Researcher: The target is a TIGR03435 family protein from Granulicella.

Target sequence: MLADRFGLKFHKETKEGPIYALTIDPAGLKMKANTTPQDFNIPVNGPPEHVVGTRVPMNYLCWWLGQVLQNDERPVVNMAGLDGNYDFTVAFTPVLPPGVSADNLSENFRDLPSIFTALREQMGLKLQPQKGPVEYYVIDHVERPSAN

Starting minibinder: QRIRPFPFKPDGGSDGEVKEELAELFDEDDEELVEIVYEAIRLISKELGSEVYFSASRSLSEDDDSIVVMSFASEKSSNVRVVIRLN

Predicted structure:
């Protein structure tokens, strides 16, 4: 069914804003390209101390890093010049939600690097804070259903 | 608060999961808002492609309005954001 219950209309805009640019670290990429065809799957799995990426599309990696960083105001944008899918493993200390103390971290995480360091040292990638293009959906119209 | 990311297929298949997580985000007090946000997610996902990944989070604005930020990605699409002010 393609019908829209609420009369939703939207369009896409691109505005310059704060981003994390994902680039290849100067020391070089440490992920291995994986070109094996496979059915759709959740490509990144596991806890922060042992994350396994299998045939990970770069746009998925950027989206996943956005979730790891928990910074809704600064999306991760693929600027690595990499197409295709990659294998990796990574271990890092999770970013804590606001109001959660580092004292509550499991001992499994206390000696792990930050995600920024882990990206460089374990994956050969770098996050660069800068300005860049951000795509937005703007809601043009919505109709609320009548209260019966 | 945050909704845990999961794959979303534009043709349904995960409707109940998404709505349950949205209801938790909104404390289940505004069923109409959950349905509106869900429909927005569904339509944007169809525009972006066949299989998409999204997340949503809720925070308070300077005026205590709830703000929902959604981000979308697919194999073909860049990281795309939607910001909805809930009032």
């Amino acid at each position: 069914m393609l019908a829209d219950r609420f009369g939703l209309k939207f369009h896409k805009e691109t505005k310059e804003g704060p981003i994390y640019a994902l680039t290849i670290d100067p020391a070089g990429l440490k992920m291995k390209a994986n070109t094996t065809p496979q059915d759709f799957n959740i490509p990144v799995n596991g806890p922060p101390e042992h994350v396994v990426g299998t045939r990970v599309p770069m746009n998925y990696l950027c989206w996943w890093l956005g979730q790891v960083l928990q910074n809704d105001e600064r999306p991760v944008v693929n600027m690595a010049g990499l197409d295709g899918n990659y294998d990796f493993t990574v271990a890092f200390t999770p970013v804590l939600p606001p109001g959660v103390s580092a004292d509550n971290l499991s001992e499994n995480f206390r000696d792990l690097p930050s995600i920024f360091t882990a990206l460089r040292e374990q994956m050969g990638l770098k996050l660069q804070p800068q300005k860049g293009p951000v795509e937005y959906y703007v809601i043009d119209h919505v109709e609320r259903p009548s209260a019966n | 608060q945050r909704i845990r990311p999961f794959p979303f297929k534009p043709d349904g298949g995960s409707d109940g999961e998404v709505k349950e997580e949205l209801a938790e985000l909104f404390d289940e007090d505004d069923e109409e808002l959950v349905e509106i946000v869900y429909e927005a997610i569904r339509l944007i996902s169809k525009e972006l492609g066949s299989e998409v990944y999204f997340s949503a989070s809720r925070s308070l604005s300077e005026d205590d309005d709830s703000i929902v930020v959604m981000s979308f990605a697919s194999e073909k699409s860049s990281n795309v954001r939607v910001v909805i002010r809930l009032n």

Modeller: All structures and binding changes here are computed, and none is confirmed by measurement.

Researcher: Do I3R and L43K leave the target bound more firmly?

Modeller: Yes, more firmly by prediction, making this the current lead. The start has no reliable pose. Now the binder's loop residue Arg3 forms a salt bridge with target Asp72, while helical Lys43 hydrogen-bonds to the backbone of target Leu8 and rests against Phe10. Lysine can supply both a greasy stem and a polar tip, though either edit could be responsible.

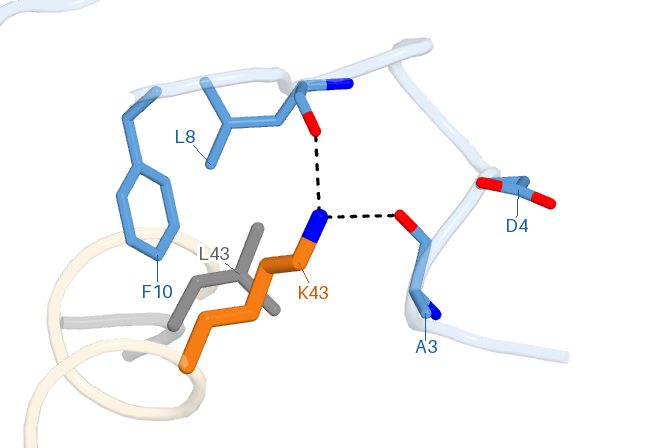
L43K near target Asp4, Leu8 and Phe10, with the old side chain gray, the new one orange and target residues blue. Each close-up shows one of several predicted models, with close polar atoms joined by dashes; the text goes by what most predictions agree on, which may be fewer bonds.

Researcher: Do E39W and E75Q do anything to binding?

Modeller: Yes, they weaken predicted binding and are dropped. In the current lead, binder Glu39 lies against target Phe6, and loop residue Glu75 meets target Pro57 and Asn59. The variant has no dependable pose; tryptophan may be too bulky.

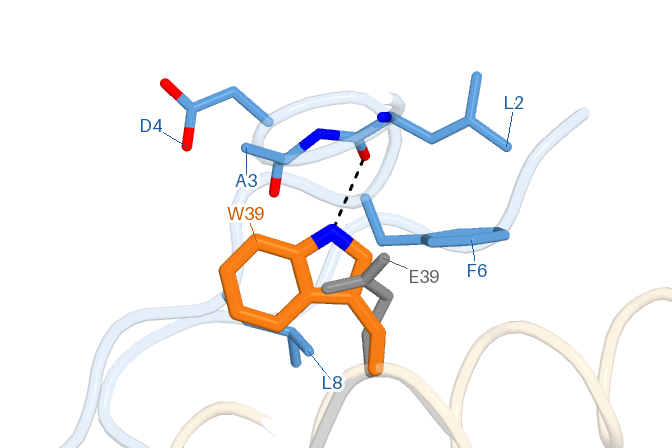
E39W near target Asp4, Phe6 and Leu8.

Researcher: Is K43M with S55I and S77D a gain, a loss or neutral?

Modeller: A predicted loss, with no settled pose, so the current lead stays. Methionine cannot make Lys43's hydrogen bond to target Leu8, nor isoleucine the one from strand residue Ser55 to target Gln67. Binder position 77 also becomes negative near target Glu135.

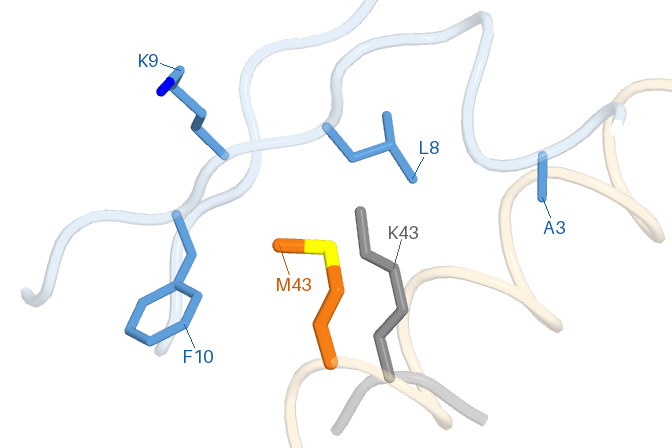
K43M near target Leu8 and Phe10.

Researcher: Would E35K, E39M, I44Y and V82A tighten binding?

Modeller: No, predicted binding is far weaker and the pose uncertain, so none is kept. Binder Glu35 pairs with target Arg5, which lysine would probably repel. The other edits reshape packing: binder Glu39 against target Phe6, Ile44 against target Phe10 and Tyr137, and Val82 against that same tyrosine.

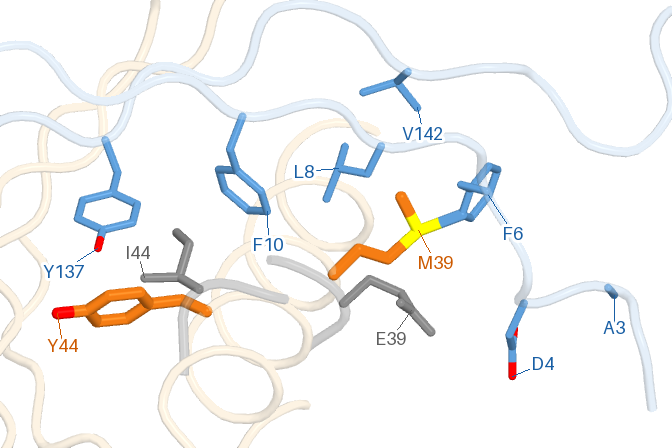
E39M and I44Y near target Phe6, Phe10 and Tyr137.

Researcher: Do F8I and E35V affect binding?

Modeller: Yes, they weaken it in the model, leave no reliable pose and are discarded. Binder Phe8 only grazes target Phe40, so I suspect valine's inability to replace Glu35's salt bridge with target Arg5.

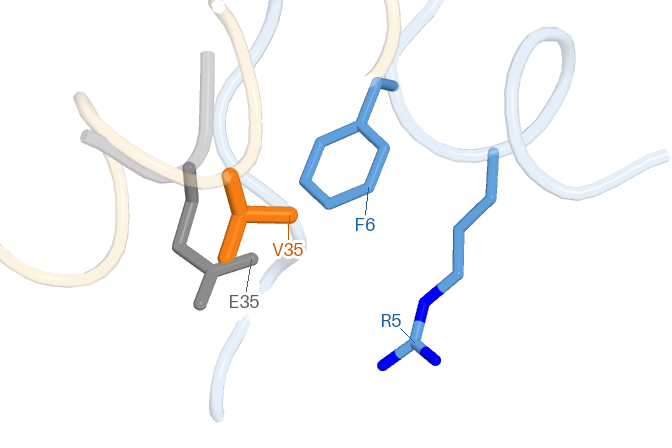
E35V near target Arg5 and Phe6.

Researcher: How would you label F54T with S78T?

Modeller: A predicted loss, without a clear pose; the current lead stands. Binder Phe54 skims target Trp63, and loop residue Ser78 sits against target Asn59. These modest contacts don't explain the result.

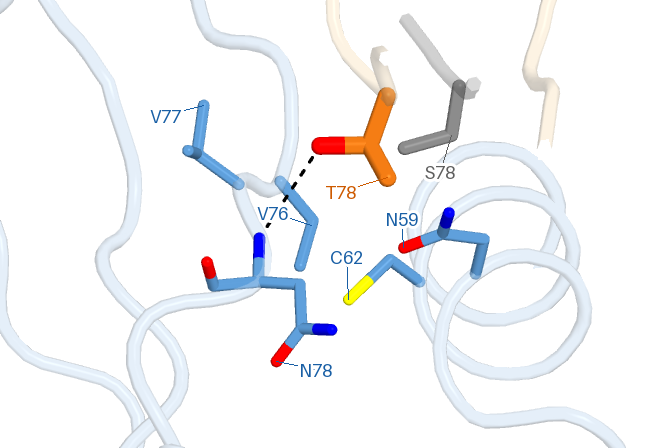
S78T near target Asn59 and Cys62.

Researcher: Is the target held more firmly with I36D and I44G?

Modeller: No, less firmly by prediction, so both are dropped. On the binder's helix, Ile36 covers target Phe6 and Val142, and Ile44 covers target Phe10 and Tyr137. A charge and a missing side chain probably suit this hydrophobic surface poorly, and no trustworthy pose remains.

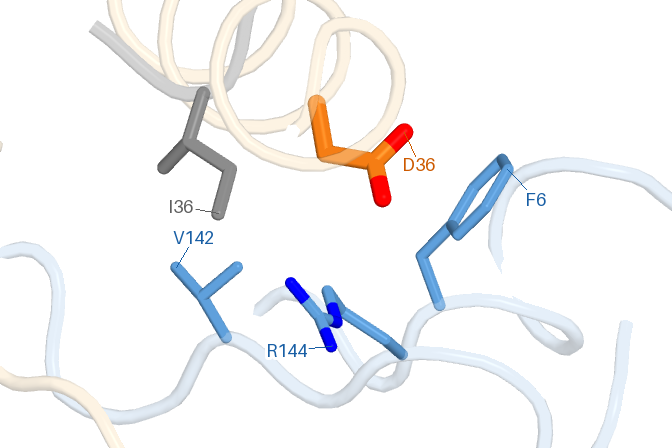
I36D near target Phe6, Val142 and Arg144.

Researcher: Do P5N, S59K, V68L and V83I change binding?

Modeller: Yes, they strengthen predicted binding and give us a new current lead. All sit on binder strands. Lys59 makes a salt bridge with target Asp72, where serine had no steady contact, plausibly helping on this acidic loop. Binder Asn5 lies against target Trp63 as proline did, while Leu68 and Ile83 touch little.

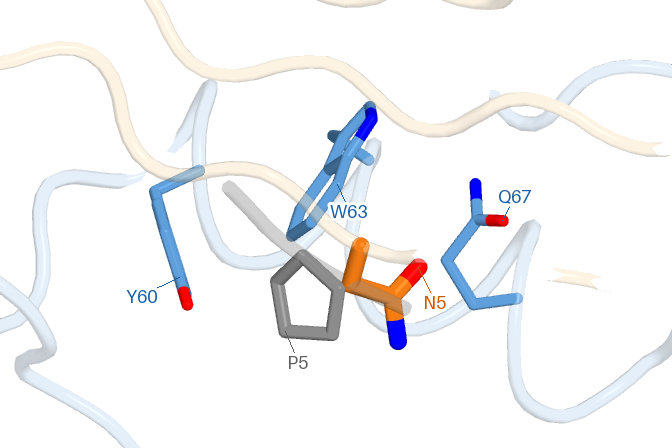
P5N near target Tyr60, Trp63 and Gln67.

Researcher: Gain, loss or neutral for R3K, E35A, I36F and E47Y?

Modeller: A large predicted loss, with no dependable pose, and none is retained. Binder Arg3 pairs with target Asp72, Glu35 and Ile36 flank target Phe6, and Glu47 hydrogen-bonds to target Tyr137. Larger rings may crowd the helix face, but no edit is isolated.

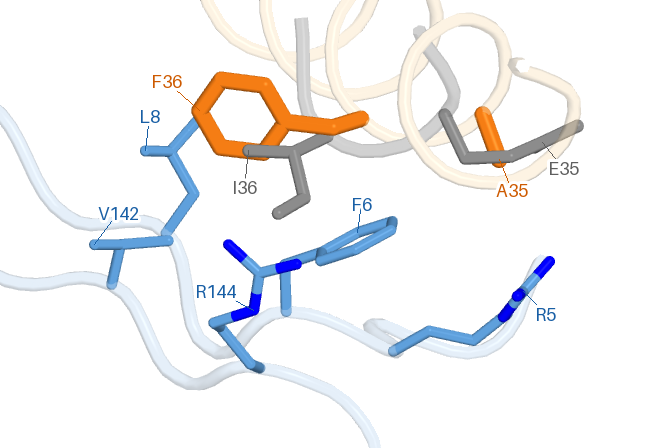
I36F and E35A near target Arg5, Phe6 and Val142.

Researcher: Do M70D and S74P give a firmer hold?

Modeller: Yes, firmer in the model, and this becomes the current lead. On a binder strand, Asp70 gains packing and a backbone hydrogen bond with target Trp63, where methionine had no steady contact. Loop position 74 trades its backbone bond to target Asn59 for proline packing against target Phe40. The pose shifts, bringing binder Phe72 onto target Phe40 and Pro57, so the benefit may come from the overall fit.

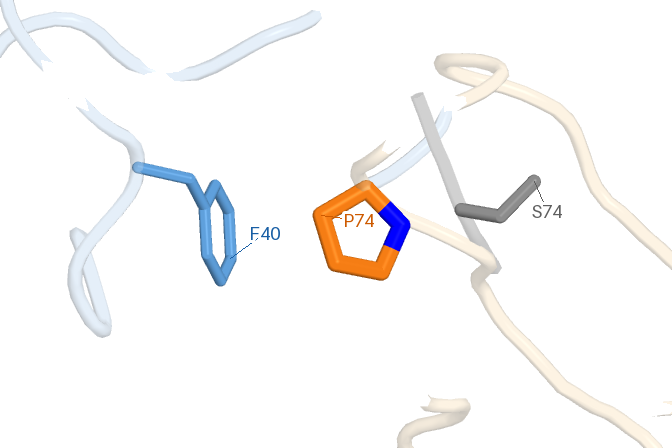
S74P near target Phe40, with the old binder laid onto the new pose.

Researcher: Do P7L and F54L make any difference?

Modeller: Yes, they strengthen predicted binding and join the current lead. Their own contacts don't explain it: strand position 7 still has no steady partner, and 54 still just brushes target Trp63. The effect may be indirect, as binder Tyr53 and Ser55 gain contacts with Trp63 and binder Ile44 reaches target Ile139.

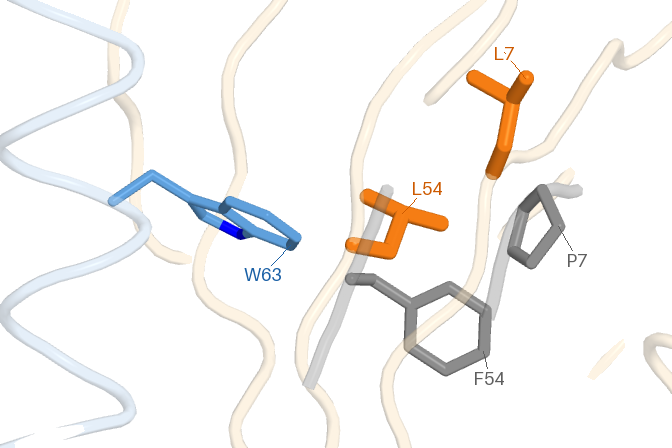
F54L and P7L with target Trp63.

Researcher: What label fits L33R, I44T, Y53F and K59F?

Modeller: Neutral by prediction, so the current lead stays. Binder Phe53 adds packing against target Phe40 and Ile42. However, Arg33 loses leucine's contact with target Arg144, Thr44 keeps only target Tyr137, and Phe59 gives up lysine's salt bridge, by now with target Glu73. Gains and losses may cancel.

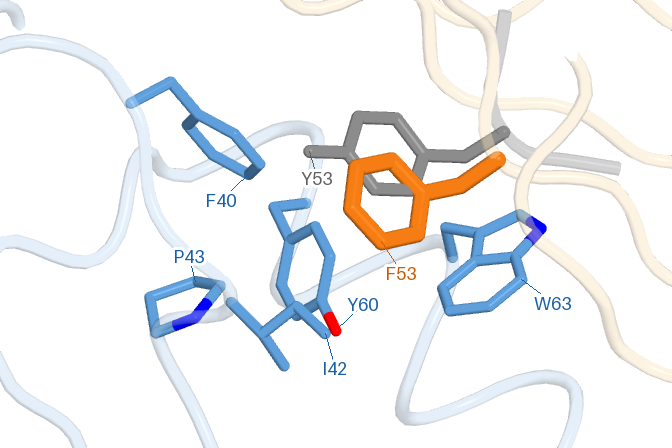
Y53F near target Phe40, Ile42, Tyr60 and Trp63.

Researcher: Would N79D and R85H bind the target more firmly?

Modeller: No, far less firmly by prediction, and both are dropped. Binder His85 preserves arginine's backbone pairing with target Ile139, but loop residue Asp79 loses asparagine's hydrogen bond to the backbone of target Asn59. Aspartate lacks the amide donor, which may be the problem. Some helix packing disappears too.

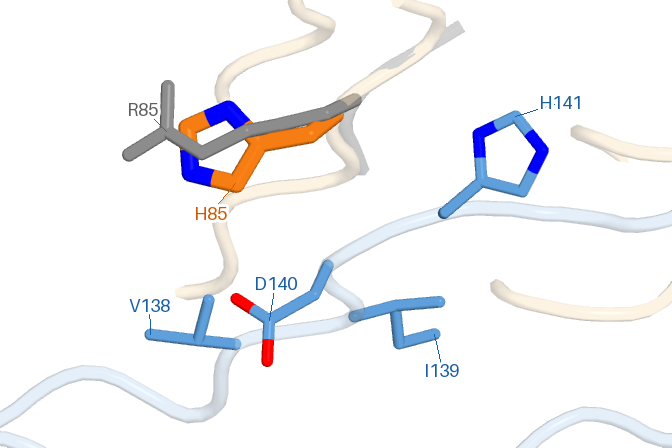
R85H near target Ile139 and Asp140.

Researcher: Do K59T and D70S alter binding?

Modeller: Yes, they weaken it in the model and aren't kept. Binder Ser70 retains the backbone bond to target Trp63, but Thr59 cannot form lysine's salt bridge with target Glu73. That may contribute, though the neutral variant also lacks it. Binder Arg81 additionally loses hydrogen bonds to target Asp72 and Glu135.

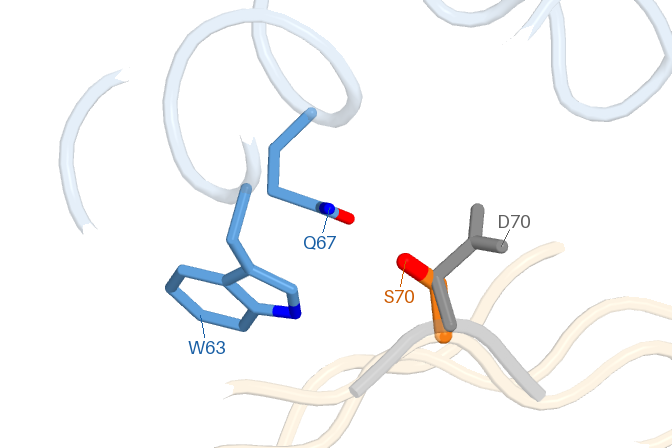
D70S near target Trp63 and Gln67.

Researcher: How do you classify E32R, A40L, L54F and S71E?

Modeller: A large predicted loss; the current lead stands. Binder Arg32 reaches target Pro145 and Ser146 but forfeits glutamate's salt bridge with target Arg144, and binder Asp30 loses its own. Leu40 presses against target Leu8 and Ile139, perhaps displacing binder Ile44, which loses packing. Binder positions 54 and 71 still only graze target Trp63.

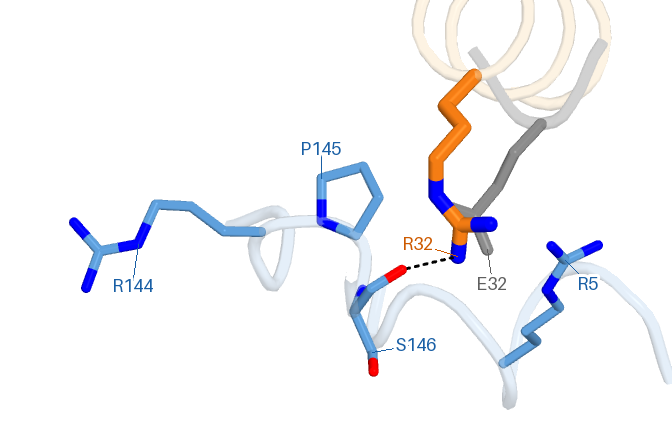
E32R near target Arg144, Pro145 and Ser146.

Researcher: Is the hold firmer with Y53F, V80P and V82L?

Modeller: Yes, firmer by prediction, making this the current lead. Without tyrosine's hydroxyl, binder Phe53 adds target Phe40 to its aromatic partners Tyr60 and Trp63. Binder Pro80 keeps valine's contacts with target Glu135 and Tyr137 and may stiffen its loop, where Ser78 gains a hydrogen bond to Glu135. Binder Leu82 remains marginal. Y53F also appears in the neutral variant, so it can't take sole credit.

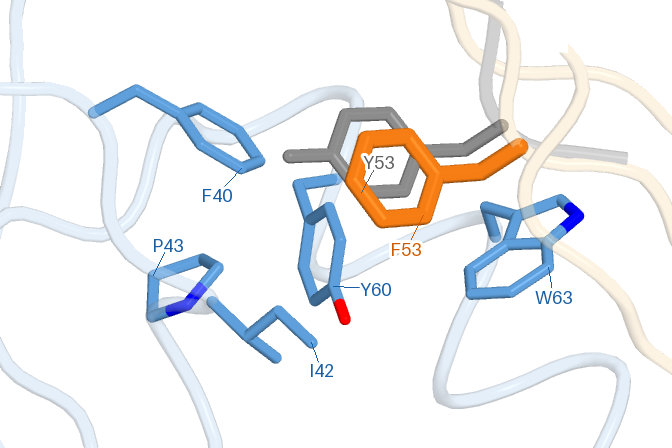
Y53F near target Phe40, Tyr60 and Trp63.

Researcher: Which design is best overall?

Modeller: That variant, which has a confidently modelled interface and far stronger predicted binding than the start: QRRRNFLFKPDGGSDGEVKEELAELFDEDDEELVEIVYEAIRKISKELGSEVFLSASRKLSEDDDSILVDSFAPEKSSNPRLIIRLN

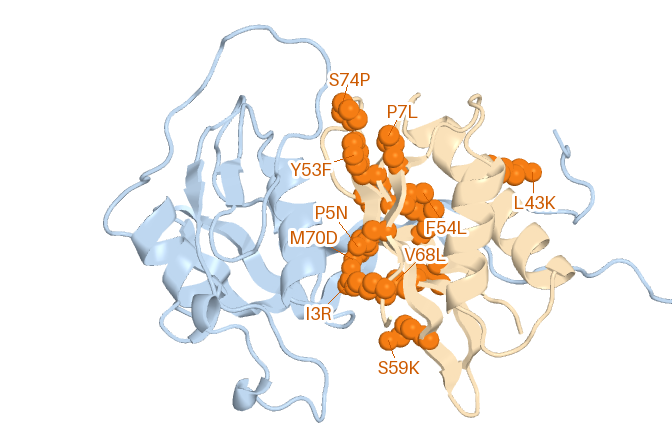
The final complex, with the target pale blue, the binder pale orange and side chains that differ from the start as orange spheres.

Researcher: What does this target want from a binder?

Modeller: The predictions favor a helix with aliphatic side chains at binder positions 36 and 44, covering target Phe6, Phe10, Tyr137 and Val142, and Lys43 reaching target Asp4 and the Leu8 backbone. Aromatic binder residues at 53 and 72 fit around target Tyr60 and Trp63. Binder strand positions 81, 83 and 85 pair backbone to backbone with target Glu135, Tyr137 and Ile139, while binder Asn79 bonds to target Asn59.

Favored charges are complementary: positive at binder 3 and 59 for target Asp72 and Glu73, and negative at binder 30 and 32 for target Arg144. The predictions suggest avoiding charge reversals at binder 32 and 35, acid at 79, and bulky rings or stripped-down side chains on the helix face. Every variant combines edits, so these single-position preferences remain inferences.